User: How does this 81-residue minibinder sit on its target, a bacterial SRPBCC domain-containing protein?

Target: MSLNNDLNFSITRVFDAPRDLVWKAYSEAERLAHWWGPKDFPTKVVSLDFREGGMFHYSMQTPGSEMWGKFVYREIVPKERIVFVISFADAEANTVRAPFDPNWPLENLSTVTFAEEDGKTRLTIEGTAINVTAEEIESFKKGRAGMIAGTNLTLDQLVEYLATVSQ

Starting design: MSVMLEILLKQKEKAKKAETLKEIKDLIIYFGLEAAANPELYRELVKLLYDPSVKSAKELKEKLLEIIDKHIEKEEKKEKQ

Modelled complex:
């Protein structure tokens, strides 16, 4: 994982739910289908193979259009950590460049960590752009705030989902 | 030049070149995600994307350009303060 401030970001959230439930929300297709993605861009799970080397393929749905993304899982430590490469995708799950900026890094390495905190879950997302050119570093620096904001919109959906299914 | 102004100018040029309803909707989606750190702009883009009264590519493009131009003006005022 890179320590270069130009290429990384970190988000920490505390969810009012047990770690096992937050883990299931990340690891089961039916649950991901309820919360993954910002509220305004409802998400359809195309496929989930939740294992090292497996893939999560999804599409965000809007009137008259779709956009795809994917995770390719690198490491899964049950209930503790998920490491994956995230990218834009096409309908066949090929990696594609970001449509809005050809200089956006092709791939980002993301680590999601799950920790118990007094019956709640501290979730940390640490990400870095990988295998980048100088132009891609500059694009990432300019677009990072938007990516962080978009990720938090998605995590807001996780808050709502957990509230509906928590015991 | 601020990062948001650079984004806005880039998106204006893309909007001018887009010709079909699908092309313009795709642009609004990606621009909306890119602009998520600006809540006012984000909400305006999402509202436009889901507006059932806008049915033609011409009208959608015109409304998108209005939003972009409004925000370019706002960003230029910020740079002068």
């Amino acid at each position: 994982m890179s320590l270069n401030n130009d290429l990384n970001f970190s988000i920490t959230r505390v969810f009012d739910a047990p770690r096992d439930l937050v883990w299931k929300a990340y690891s089961e297709a039916e649950r991901l289908a309820h919360w993954w993605g910002p509220k305004d861009f409802p998400t359809k799970v195309v496929s989930l193979d939740f294992r090292e080397g497996g893939m999560f393929h999804y599409s965000m749905q809007t009137p008259g259009s779709e956009m795809w993304g994917k995770f390719v899982y690198r490491e899964i430590v049950p209930k503790e950590r998920i490491v994956f490469v995230i990218s834009f995708a096409d309908a066949e799950a090929n990696t594609v460049r970001a449509p809005f900026d050809p200089n956006w890094p092709l791939e980002n390495l993301s680590t999601v960590t799950f920790a118990e905190e007094d019956g709640k879950t501290r979730l940390t997302i640490e990400g870095t752009a990988i295998n980048v050119t100088a132009e891609e570093i500059e694009s990432f620096k300019k677009g990072r705030a938007g990516m962080i904001a978009g990720t938090n919109l998605t995590l807001d959906q996780l808050v709502e989902y957990l509230a509906t299914v928590s015991q | 030049m601020s990062v948001m102004l650079e984004i806005l100018l880039k998106q204006k040029e893309k909007a001018k070149k887009a010709e079909t309803l699908k092309e313009i909707k795709d642009l609004i989606i990606y621009f909306g995600l890119e602009a998520a750190a600006n809540p006012e702009l984000y909400r305006e883009l999402v509202k436009l994307l889901y507006d059932p009264s806008v049915k033609s590519a011409k009208e959608l493009k015109e409304k998108l350009l209005e939003i972009i131009d409004k925000h370019i003006e706002k960003e230029e005022k910020k740079e002068k303060q």

Expert: Every structure and effect here is a prediction, with no binding measurements behind it. The binder's second helix lays Ile29, Tyr30 and Leu33 across a largely nonpolar patch formed by target Phe41, Thr62, Met67, Pro99 and Phe100, while binder Asp26 hydrogen-bonds to target Ser65. From the third helix, Tyr42 and Tyr50 hydrogen-bond to target Asp40. On the first, Glu6 forms a salt bridge with target Lys142, and Lys14 bonds to the backbone of target Phe100. This design is the template until a mutant outranks it.

User: What does Val46→Thr do?

Expert: Val46, on the binder's third helix, rests against target Asp40. The mutation is predicted to be harmless, with no gain, so valine stays. Threonine keeps the contact, probably because it has nearly the same branched shape.

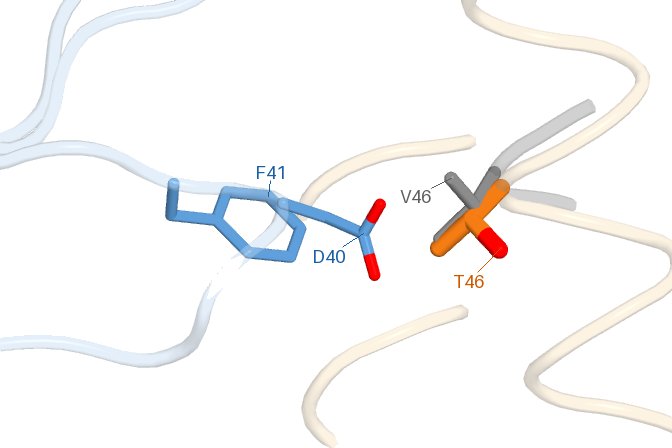
Val46→Thr beside target Asp40 and Phe41, with the old side chain gray, the new one orange and target residues blue. Each close-up shows one of several predicted models, with close polar atoms joined by dashes; the description keeps to bonds found in a majority of the models.

User: And Asp26→Tyr?

Expert: This replaces the hydrogen-bond partner of target Ser65. Predicted binding is weaker, and Asp26 stays. Tyrosine meets target Pro99 instead, while binder Leu33 loses contact with target Met67, and binder Tyr42 with target Phe41. The ring may both cost a useful bond and shift the binder.

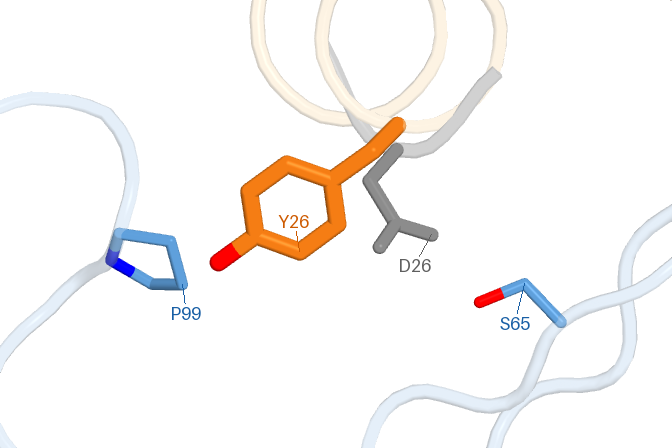
Asp26→Tyr with target Ser65 and Pro99.

User: What about Leu33→Phe?

Expert: Leu33 lies against target Phe41 and Met67. The mutant ranks higher and becomes the template. Phenylalanine contacts target Met67, binder Ile29 gains contact with target Ser65, and binder Tyr42 loses its hydrogen bond to target Asp40. A larger aromatic side chain may fill this nonpolar patch better, though the contacts alone don't show why.

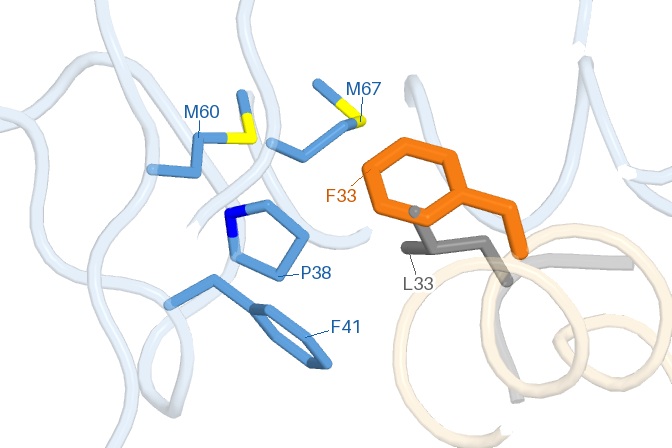
Leu33→Phe among target Pro38, Phe41, Met60 and Met67.

User: How does Ile29→Met fare?

Expert: In the template, Ile29 touches target Phe41, Thr62, Ser65, Glu66 and Met67. The mutation is expected to enhance affinity and is carried forward with Phe33. Methionine keeps those neighbors and also reaches target Met60 and Gln61. Binder Tyr42 regains its bond to target Asp40, while binder Lys25 loses one to the backbone of target Pro63. The longer, flexible chain likely follows the target's strands more closely than branched isoleucine can.

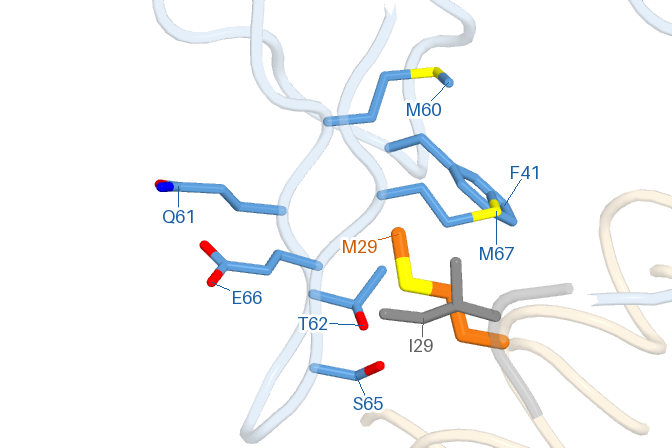
Ile29→Met with target Phe41, Met60, Gln61, Thr62 and Met67.

User: What happens with Asp26→Glu?

Expert: Asp26 still hydrogen-bonds to target Ser65. The result is a predicted loss, so the template is unchanged. Glutamate only grazes that serine. Since the charge is preserved and tyrosine also loses the bond, aspartate's short reach seems to be what suits this spot.

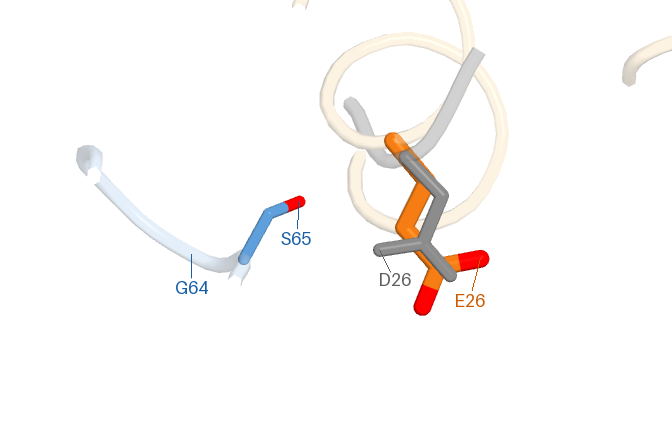
Asp26→Glu near target Gly64 and Ser65.

User: And Glu34→Gln?

Expert: Glu34, on the binder's second helix, leans on target Phe100. The mutant ranks about level with the template and is not kept. Glutamine makes the same contact, suggesting that it doesn't depend on a negative charge.

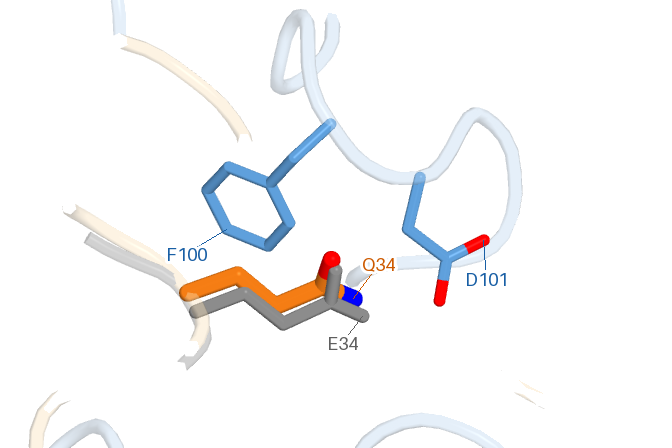
Glu34→Gln beside target Phe100 and Asp101.

User: What does Lys25→Tyr do?

Expert: Lys25, on the same helix, now only skims target Pro63, Gly64 and Ser65. Predicted binding is essentially unchanged, and lysine stays. Tyrosine settles against target Gly64, but binder Met29 loses target Gln61, and binder Tyr42 its bond to target Asp40. These changes may cancel, or each may matter little.

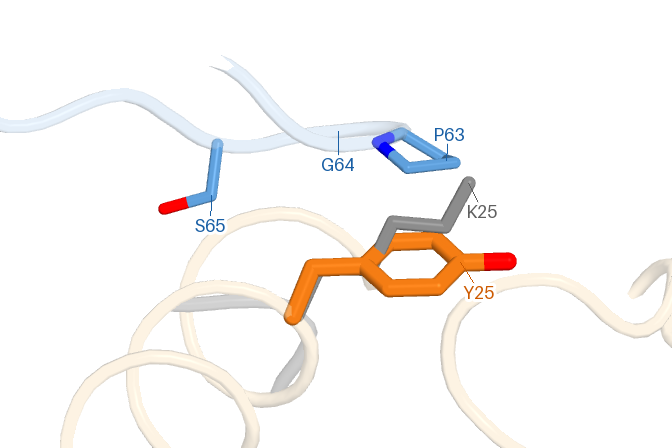
Lys25→Tyr alongside target Pro63, Gly64 and Ser65.

User: How about Tyr30→Phe?

Expert: Tyr30 nestles against target Met67, Pro99 and Phe100. Removing its hydroxyl is predicted to be harmless but no improvement, so tyrosine remains. Phenylalanine holds the same partners, although binder Met29 slips away from target Gln61. The hydroxyl appears dispensable.

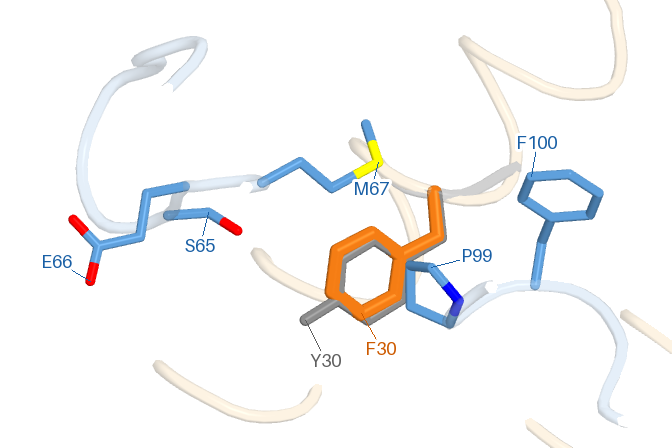
Tyr30→Phe with target Met67, Pro99 and Phe100.

User: And Tyr30→Gly?

Expert: This removes the whole side chain that meets target Met67, Pro99 and Phe100. The predicted loss is large, and the mutant is set aside. It cannot be placed reliably on the target, so its contacts are unknown. Given that phenylalanine is tolerated, the missing ring is a likely cause, and glycine may also destabilize the helix.

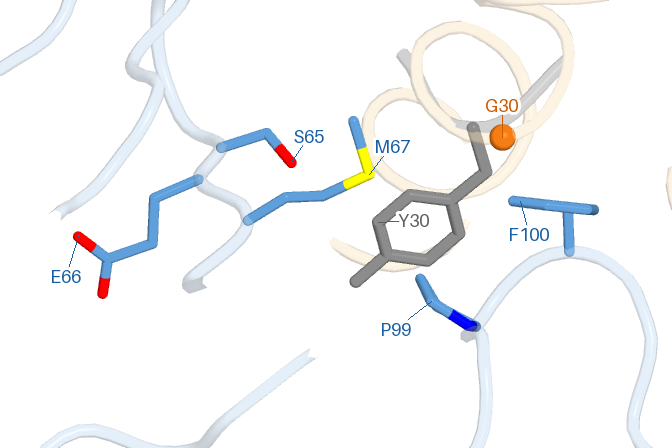
Tyr30→Gly laid onto the template's pose, near target Met67, Pro99 and Phe100.

User: What happens with Ala37→Gly?

Expert: Ala37, in the loop after the binder's second helix, touches target Ala145. No real change in affinity is expected, and alanine stays. Glycine just brushes target Gly146 and Ala149, so the methyl group's contact probably contributes little.

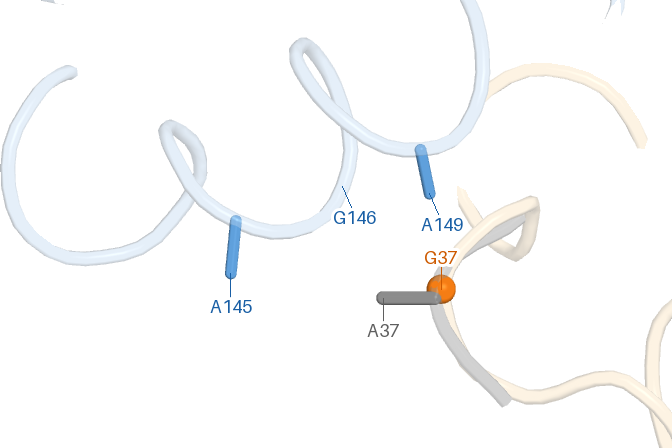
Ala37→Gly opposite target Ala145, Gly146 and Ala149.

User: How does Tyr42→Leu fare?

Expert: Tyr42 hydrogen-bonds to target Asp40 and lies against it and target Phe41 and Leu153. The mutant ranks about the same and is not adopted. Leucine retains only target Phe41, while binder Val46 picks up that same residue and binder Tyr50 closes on target Asp40. Those neighbors may compensate, and the hydrogen bond looks optional.

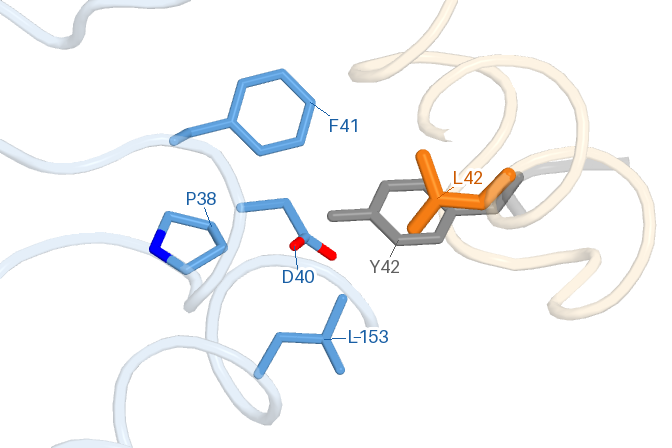
Tyr42→Leu among target Pro38, Asp40, Phe41 and Leu153.

User: What about Lys10→Arg?

Expert: Lys10, on the binder's first helix, makes only glancing contact with target Phe100 and Asp101. The mutation is predicted to be neutral, so lysine remains. Arginine adds a hydrogen bond to the backbone of target Phe100, but the cost of ordering a long side chain and displacing water may offset it.

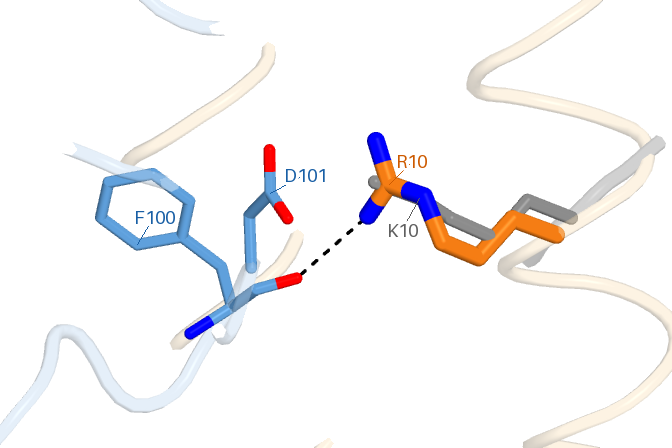
Lys10→Arg near target Phe100 and Asp101.

User: What does Met29→Tyr do?

Expert: Met29 contacts target Phe41 and the target strands at Met60 to Thr62 and Ser65 to Met67. Predicted binding is far weaker, so methionine stays. Tyrosine keeps most of those neighbors and hydrogen-bonds to the backbone of target Met60, but no longer fits snugly against that residue or target Gln61. Binder Phe33 also loses a contact it has with target Phe88 in the template. The rigid ring is probably too bulky here and may displace its neighbor.

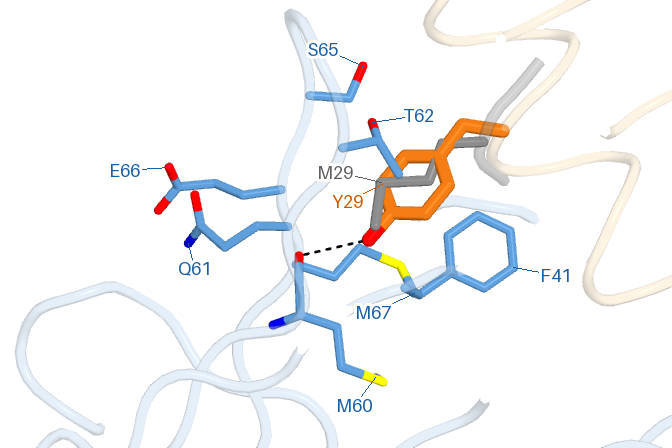
Met29→Tyr with target Phe41, Met60, Gln61, Thr62 and Met67.

User: And Ala37→Leu?

Expert: Ala37 faces a target helix at Ala145. The mutation is expected to reduce affinity and is dropped. Leucine touches the same residue, so the contacts don't explain the loss. With glycine tolerated, one plausible reading is that there is room only for something small.

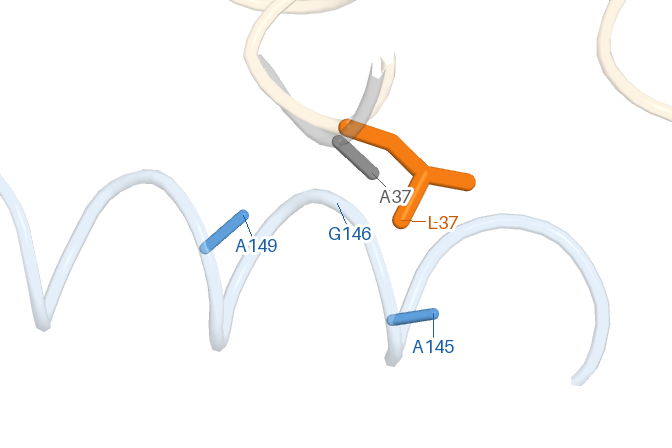
Ala37→Leu opposite target Ala145, Gly146 and Ala149.

User: How about Tyr50→His?

Expert: Tyr50 hydrogen-bonds to the backbone of target Asp40 and rests on target Pro63. Predicted binding is about equal, and tyrosine stays. Histidine preserves both interactions and sits closer against target Asp40. Binder Val46 gains target Phe41, while binder Met29 loses target Gln61 and binder Tyr42 its bond to target Asp40. Either polar ring seems able to do this job.

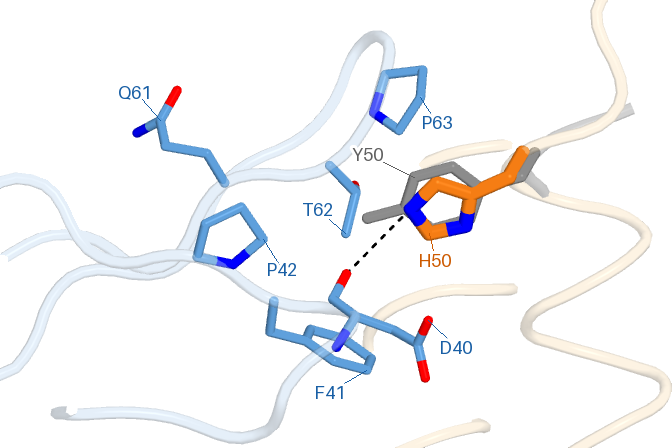
Tyr50→His with target Asp40, Phe41, Pro42 and Pro63.

User: Which design ranks highest overall?

Expert: The template carrying Leu33→Phe and Ile29→Met, which ranks far above the start and has a confidently predicted interface. In it, binder Phe33 is surrounded by target Phe41, Met60, Met67, Phe88 and Phe100.

Final design: MSVMLEILLKQKEKAKKAETLKEIKDLIMYFGFEAAANPELYRELVKLLYDPSVKSAKELKEKLLEIIDKHIEKEEKKEKQ

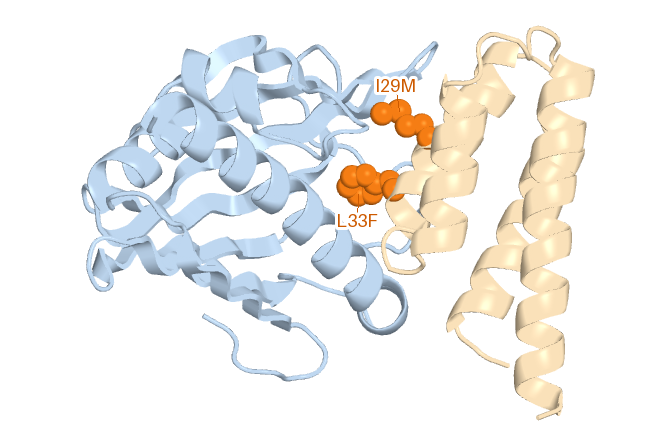
The final complex, with the target pale blue, the binder pale orange and the changed side chains, Met29 and Phe33, as orange spheres.

User: So what does this target want from a binder?

Expert: The predictions favor a closely fitted nonpolar face on the binder's second helix: flexible methionine at 29 along the target's strands, an aromatic ring at 30 against target Met67, Pro99 and Phe100, and phenylalanine at 33 in the adjoining hydrophobic patch. Beside these, they favor aspartate at 26 for its bond to target Ser65, and a small residue at 37.

Binder positions 10, 25, 34, 42, 46 and 50 each tolerate the substitution tried, with no predicted gain, and an extra hydrogen bond is no guarantee of a higher rank. The predictions argue against removing the ring at 30, putting tyrosine at 29, lengthening the side chain at 26 or adding bulk at 37.